The target was RsfS, the bacterial ribosomal silencing factor, which keeps the two ribosomal subunits from joining. The site covered several strands and the adjoining loops and helices, a surface mixing hydrophobic side chains with acidic ones.

Target sequence: MKILIEKSLDADKAENIICVDLPEGSALADYMFIATGTSSRHVSALARKLKESLQLKNVKGISIEGLSQCDWVVMDAGDVIVHLFRPEVREFYNIEKMWCAEQAILDDVGDQIQA

Starting design, a 94-residue minibinder: SSLIKRIRRKLYIKIVKLMRKSRREKIPYEKALELAEQIFEAYIKKGPGNPGALEAIKKMKKLVLFWLEQIREKEEEEEEEEDDDDDDEDEDDQ

Backbone model:
């Protein structure tokens, strides 16, 4: 699945494609993809093409949020989560910082944040 | 297991939907944070009946709260720069 998603995003010219393996502790999915589309139409096309590719591999229960605006789309494909962003939205939210640094955040910052 | 994963995934997607809505409707950070905390508390309060699921929800809350704090710092830095320039002086300090 990881290779399929990476190839789909690359073939449709998504930019700055990253894949984050999620630690067992977060366990919401096995991994997360984050990529950039250059326009709302490009983000929309990336999402639709990826969903089609996953459906051909018999992945069921795929849901997509954000298609009305296509500045930030999230696809829930069960074992994988895919975030597709416009560039300015990706930069602002910087969601990859949270997921790439999860271990450090849970070890250090968790004690400082009022739960 | 797959139930725990599904619960956590649904929770994460709810938070993402909240943040997308907050951007679209220009909801102030403090209100968005309040709404996010309400979502987490609702899941924690109901108790998923599985200690592993509860722990994972709490870990996700820590991650999301850290992330939201990073967003707040970005917004405060932008506001602080504009206010400081207007209030303090007409030219840059060094």
């Amino acid at each position: 699945m990881k290779i399929l998603i990476e190839k789909s995003l690359d073939a449709d010219k998504a930019e700055n494609i990253i894949c984050v393996d999620l630690p067992e502790g977060s366990a919401l999915a096995d991994y997360m993809f984050i990529a950039t589309g250059t326009s709302s139409r490009h983000v929309s096309a990336l999402a639709r093409k990826l969903k089609e590719s996953l459906q051909l591999k018999n992945v069921k229960g795929i849901s997509i949020e954000g298609l009305s605006q296509c500045d930030w789309v999230v696809m829930d494909a069960g074992d994988v989560i895919v975030h597709l962003f416009r560039p300015e939205v990706r930069e602002f939210y910087n969601i990859e910082k949270m997921w790439c640094a999860e271990q450090a955040i849970l070890d250090d910052v968790g004690d400082q944040i009022q739960a | 297991s797959s139930l725990i994963k599904r619960i956590r995934r649904k929770l994460y997607i709810k938070i993402v939907k909240l943040m997308r809505k907050s951007r679209r409707e220009k909801i102030p950070y403090e209100k968005a944070l309040e709404l996010a905390e309400q979502i987490f508390e609702a899941y924690i309060k109901k108790g998923p009946g599985n200690p592993g699921a509860l722990e994972a929800i709490k870990k996700m809350k820590k991650l999301v709260l850290f992330w939201l704090e990073q967003i707040r710092e970005k917004e405060e830095e932008e506001e602080e720069e504009e206010d400081d320039d207007d209030d303090d002086e007409d030219e840059d300090d060094q």

The binder met the target through helices 1 and 3. All structures here were computed models, and the effects on binding were predicted from them rather than measured. Each step began from the best design so far.

Step 1 changed R to Y at position 8 and I to Q at position 71. Binder R8 had rested against target S26, A27 and L28, hydrogen bonding to the backbone of the first two, while I71 touched target F92 and Y93. The pair was expected to reduce affinity and was dropped. Y8 reached only A27, Q71 only F92, and binder K5 slipped off target L28 and A29. Lost hydrogen bonds or poorer hydrophobic packing could each have been responsible.

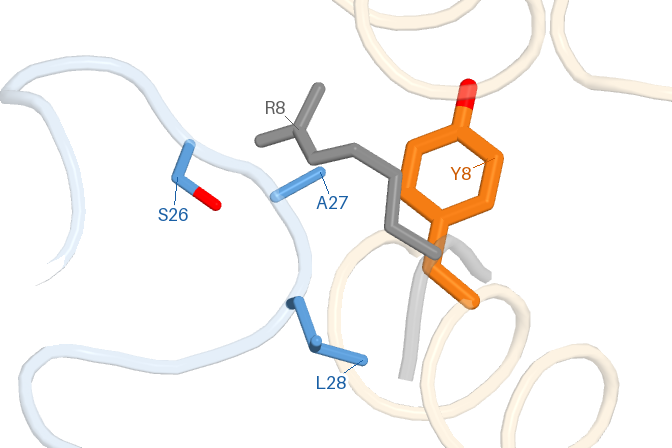
R to Y at binder position 8 beside target S26, A27 and L28, with the old side chain gray, the new one orange and target residues blue. The close-ups each come from a single predicted structure, whose polar contacts are dashed; the description keeps to bonds found in a majority of the models.

Step 2 combined F to E at position 66 with E to D at position 75. The old residues touched target I105 and F92, respectively. The predicted effect was neutral, and neither change was kept. D75 still met F92, but E66 had no lasting partner, and binder L63 lost target W99, I105 and L106. The contacts did not explain why these losses were tolerated.

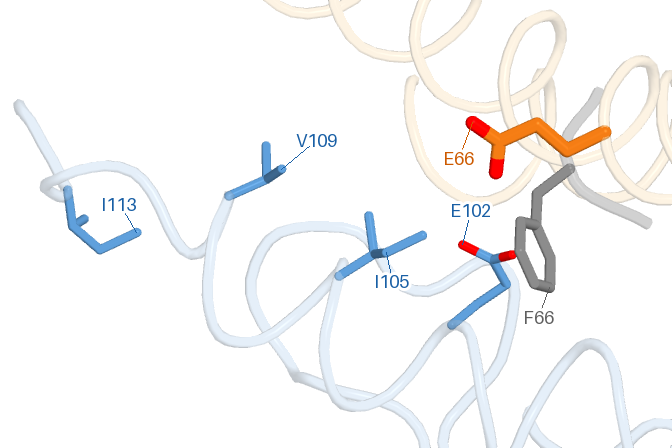
F to E at position 66, with target E102, I105, V109 and I113.

In step 3, Y to L at position 12 came with F to W at position 66. Binder Y12 had sat among target L28, M32, H83, I95 and W99, hydrogen bonding to H83 and W99, and F66 lay against target I105. Affinity was expected to fall, so both were discarded. L12 touched only target I81 and W99, while W66 added target K97. Losing the tyrosine's ring and hydroxyl seemed the likelier cause, though this step could not separate the changes.

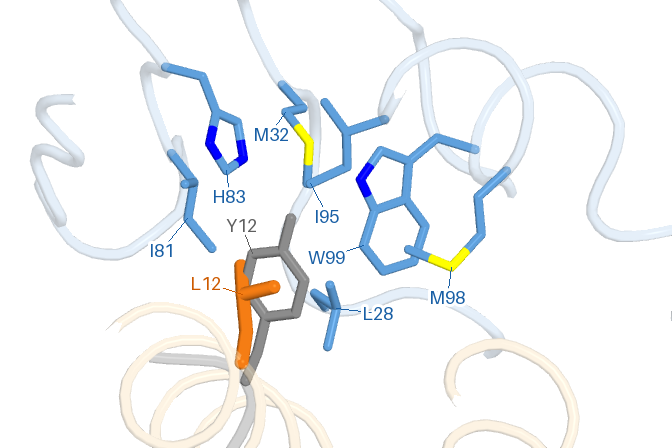
Y to L at position 12, among target residues including I81, H83 and W99.

Step 4 made a single change, F to L at position 66, replacing the ring that lay on target I105. Predicted affinity stayed about level, and F66 remained. The leucine made no persistent contact with the target, suggesting that the ring's contact had contributed little.

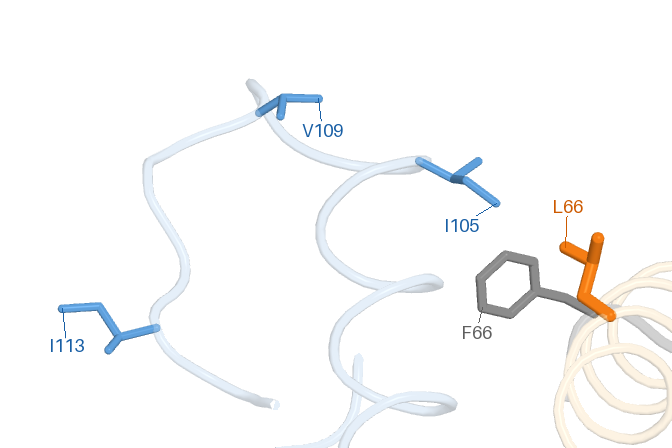
F to L at position 66, near target I105, V109 and I113.

Step 5 tried Y to E at position 12, replacing the tyrosine bonded to target H83 and W99. The predicted effect was negative, and Y12 stayed. The glutamate touched only W99 and made neither hydrogen bond. Binder R8 also let go of target A27 and formed a salt bridge with target E102. Like leucine, glutamate probably could not fill the space or reach the same partners, and its charge would be costly in such hydrophobic surroundings.

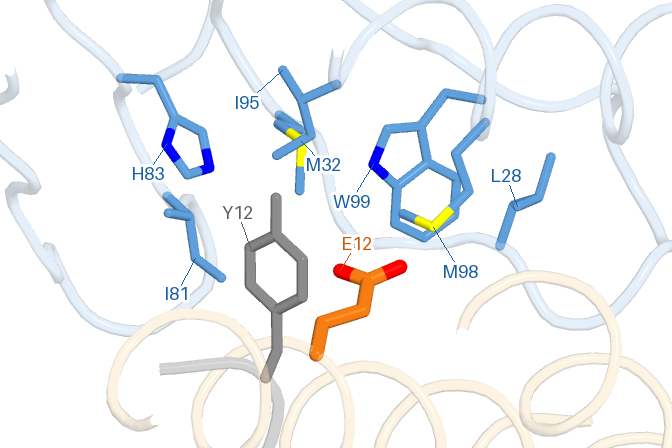
Y to E at position 12, with target L28, M32, H83 and W99 among its neighbors.

Step 6 changed K to R at position 5, where the lysine lay along target L28 and A29 and formed salt bridges with target D30 and D79. This was expected to enhance affinity and became the best design so far. Arginine kept the same partners, and binder M60 lost target L28, so the contacts offered no clear explanation. Possibly the broader guanidinium group engaged the two aspartates with better geometry.

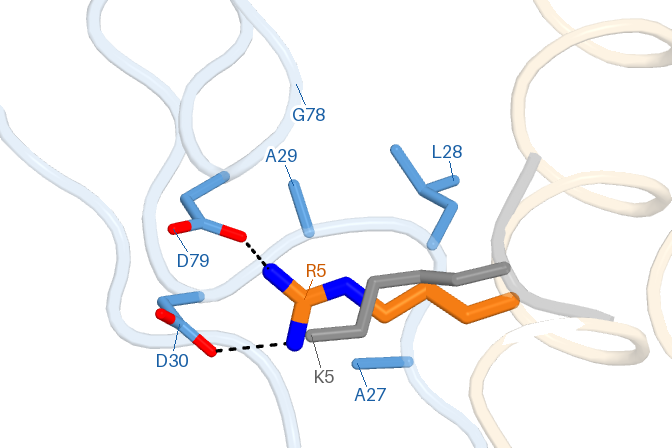
K to R at position 5, beside target L28, A29, D30 and D79.

Step 7 introduced R to M at position 20. The arginine had touched target G66 and W72 and donated a hydrogen bond to the W72 backbone. The predicted effect was positive, so M20 was carried forward with R5. Methionine gave up that bond but kept both neighbors and added target E65, V73 and V74. A flexible, nonpolar chain probably suited this tryptophan and valine surface better than a charged group that had to shed water to sit there.

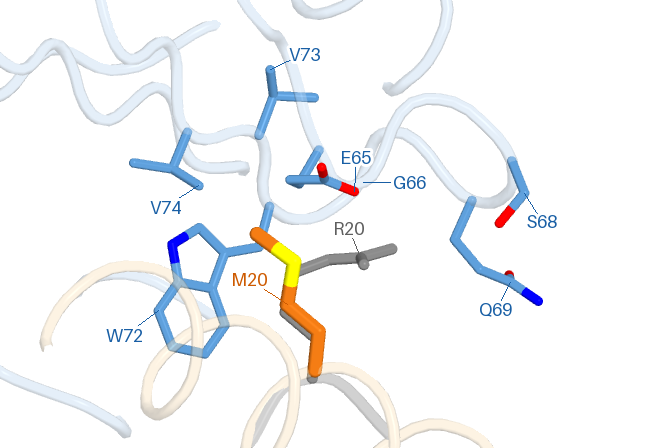
R to M at position 20, facing target E65, G66, W72, V73 and V74.

Step 8 was E to R at position 69, a helix 3 residue with no stable target contact. No real shift in affinity was predicted, and the change was left behind. The arginine found no partner either, so the reversed charge was probably too far from the target to matter.

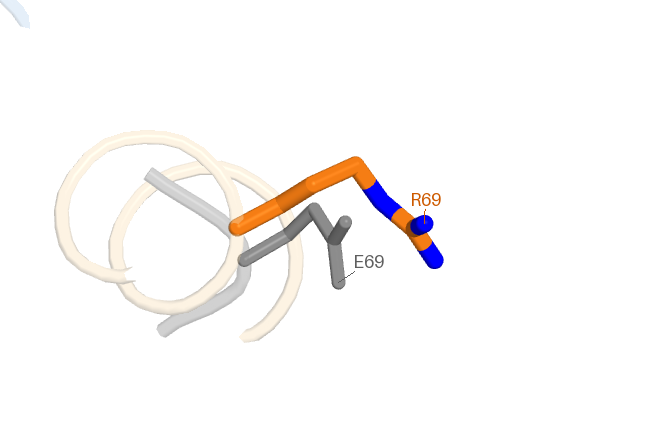
E to R at position 69, with no target residue close enough to show.

Step 9 paired F to K at position 66 with K to M at position 74, whose old side chains touched target I105 and F92, respectively. The predicted effect was neutral, and neither was adopted. M74 still met F92, whereas K66 only grazed target A101 and I105. Binder K59 and K62 lost target L106, and binder L63 lost I105, which again suggested that this edge of the site carried little weight.

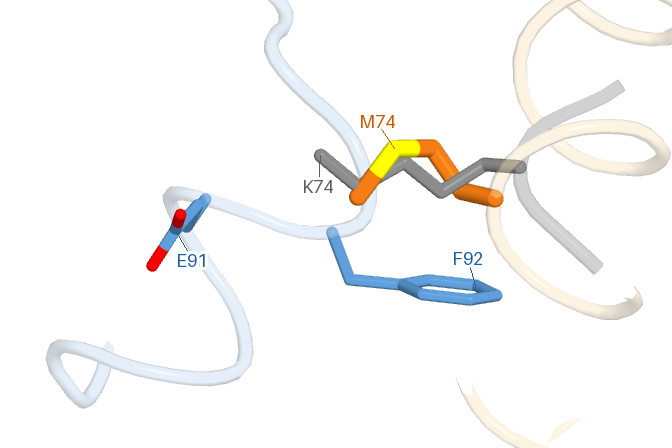
K to M at position 74, next to target E91 and F92.

Step 10 changed R to Y at position 24, where the arginine leaned on target Q69. Expected affinity was much the same, so R24 stayed. Tyrosine retained Q69 and added packing and a hydrogen bond with target D71. That bond may simply have replaced one to water, giving little net benefit.

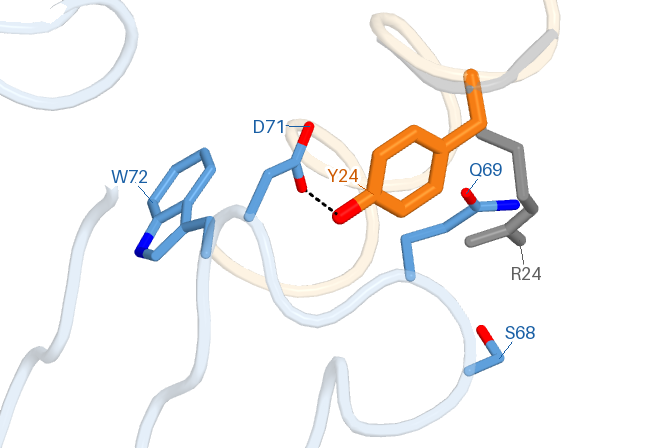
R to Y at position 24, with target S68, Q69, D71 and W72.

In step 11 the change was E to N at position 75, which lay against target F92. It left predicted affinity essentially unchanged and was not kept. Asparagine held the same contact, as aspartate had earlier, so neither the glutamate's length nor its charge appeared important.

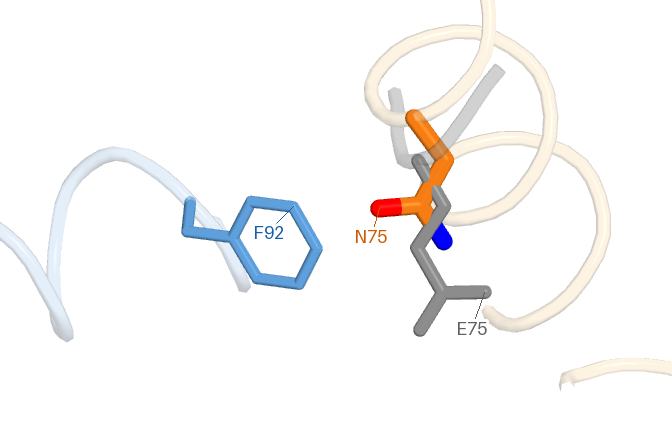
E to N at position 75, beside target F92.

Step 12 tried L to M at position 63. The leucine had nestled against target M98, W99, E102, I105 and L106. The predicted effect was negligible, and L63 was retained. Methionine kept M98, W99 and E102 but lost the others, and binder M60 came away from W99. A similarly sized hydrophobic residue apparently did the job about as well.

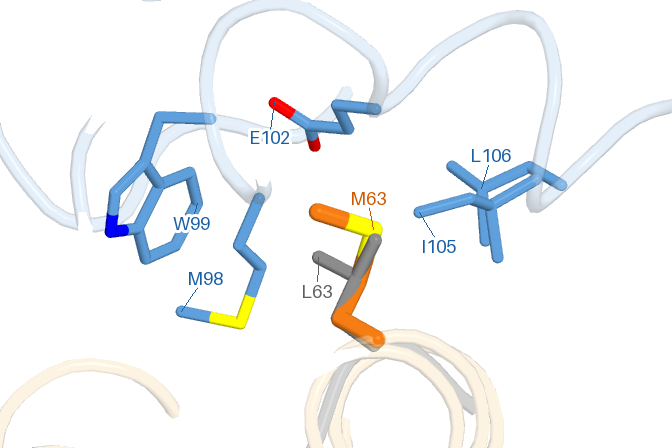
L to M at position 63, among target M98, W99, E102, I105 and L106.

Step 13 combined K to D at position 14 with M to L at position 60. Binder K14 had no regular partner on the target, while M60 touched target W99. Together they were expected to enhance affinity, and both entered the best design so far. D14 also stayed clear of the target, L60 only brushed target L28 and W99, and binder R9 gained a hydrogen bond to the L28 backbone. The benefit may have been indirect, through how the helices settled, and could not be assigned to either change.

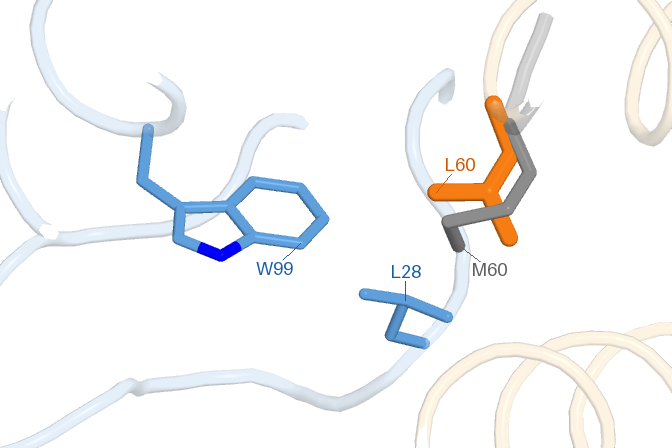
M to L at position 60, near target L28 and W99.

Step 14 brought Q to F at position 70 and K to M at position 74. Binder Q70 had hydrogen bonded to target K97, while K74 bonded to the backbone of target E91 and touched F92. With a negative predicted effect, the pair was dropped. F70 lay against target N94 and K97, M74 had no consistent contact, and both hydrogen bonds were gone. M74 had been tolerated in step 9, which cast suspicion on F70, but there K74 had no E91 bond to lose, so either could have mattered.

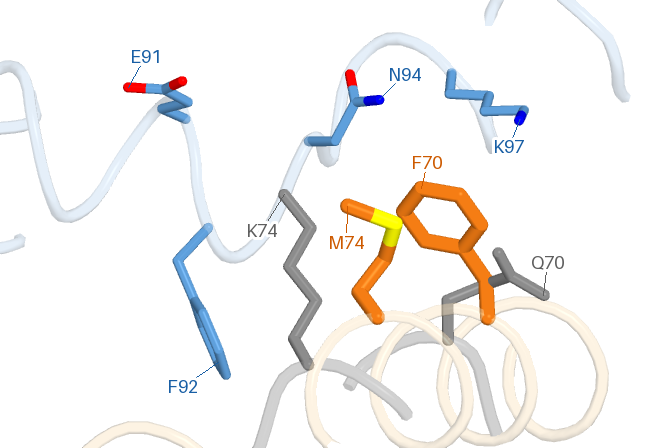
Q to F at position 70 and K to M at position 74, with target E91, F92, N94 and K97.

Step 15 changed R to S at position 9 and K to R at position 17. Binder R9 had stretched across target D76, G78 and I81, forming a salt bridge with D76 and hydrogen bonds to the L28 and G78 backbone. Binder K17 lay on target E65 and paired with its charge. The combination was expected to reduce affinity and was set aside. R17 kept the salt bridge without the packing, while S9 managed only a hydrogen bond to D76. Losing length and charge at position 9 was the likelier cause, though it was not tested alone.

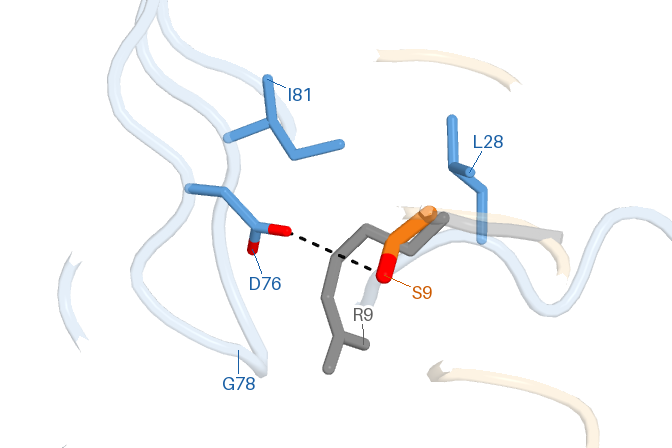
R to S at position 9, facing target L28, D76, G78 and I81.

Step 16 made R to K at position 9, replacing the arginine that linked target D76 with the L28 and G78 backbone. Affinity was predicted to hold roughly steady, and R9 stayed. Lysine lost the hydrogen bond to L28 but preserved the D76 salt bridge, the G78 bond and the contact with target I81. Set beside serine, this suggested that a long, positive side chain was what counted.

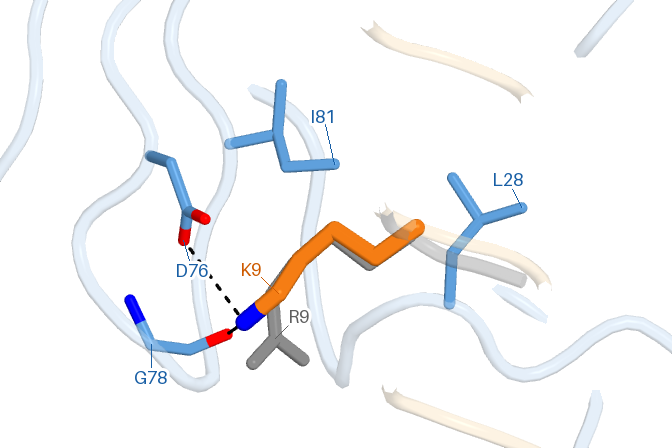
R to K at position 9, alongside target L28, D76, G78 and I81.

The best design overall came from step 13 and carried K to R at position 5, K to D at position 14, R to M at position 20 and M to L at position 60. It was predicted to be far better than the start, with a confidently modelled interface.

Final sequence: SSLIRRIRRKLYIDIVKLMMKSRREKIPYEKALELAEQIFEAYIKKGPGNPGALEAIKKLKKLVLFWLEQIREKEEEEEEEEDDDDDDEDEDDQ

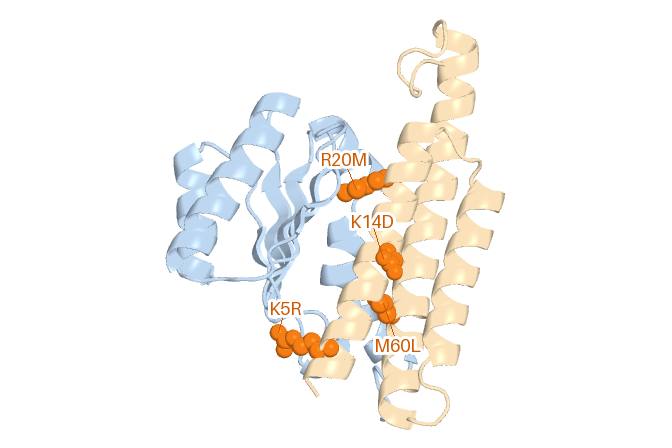
The whole final complex, with the target pale blue, the binder pale orange and side chains that differ from the start as orange spheres.

For this target, the predictions favored a binder whose helix 1 matched both the acidic and the hydrophobic parts of the site. That meant arginine at position 5 for target D30 and D79, and arginine or lysine at position 9 for target D76. They also favored tyrosine at position 12, hydrogen bonded to target H83 and W99, and methionine at position 20 over target W72 to V74. On helix 3, leucine or methionine served at position 63. Binder W67 sat against target W72, Y93, I95 and M98 but was never varied, while positions 24, 66, 69 and 75 accepted substitutions without predicted gain.

The predictions disfavored glutamate at position 12 most directly. Paired changes also argued, less firmly, against leucine there, a short residue at position 9, a polar one at position 71, and trading the hydrogen bonds of binder R8, Q70 and K74 for aromatic or nonpolar side chains.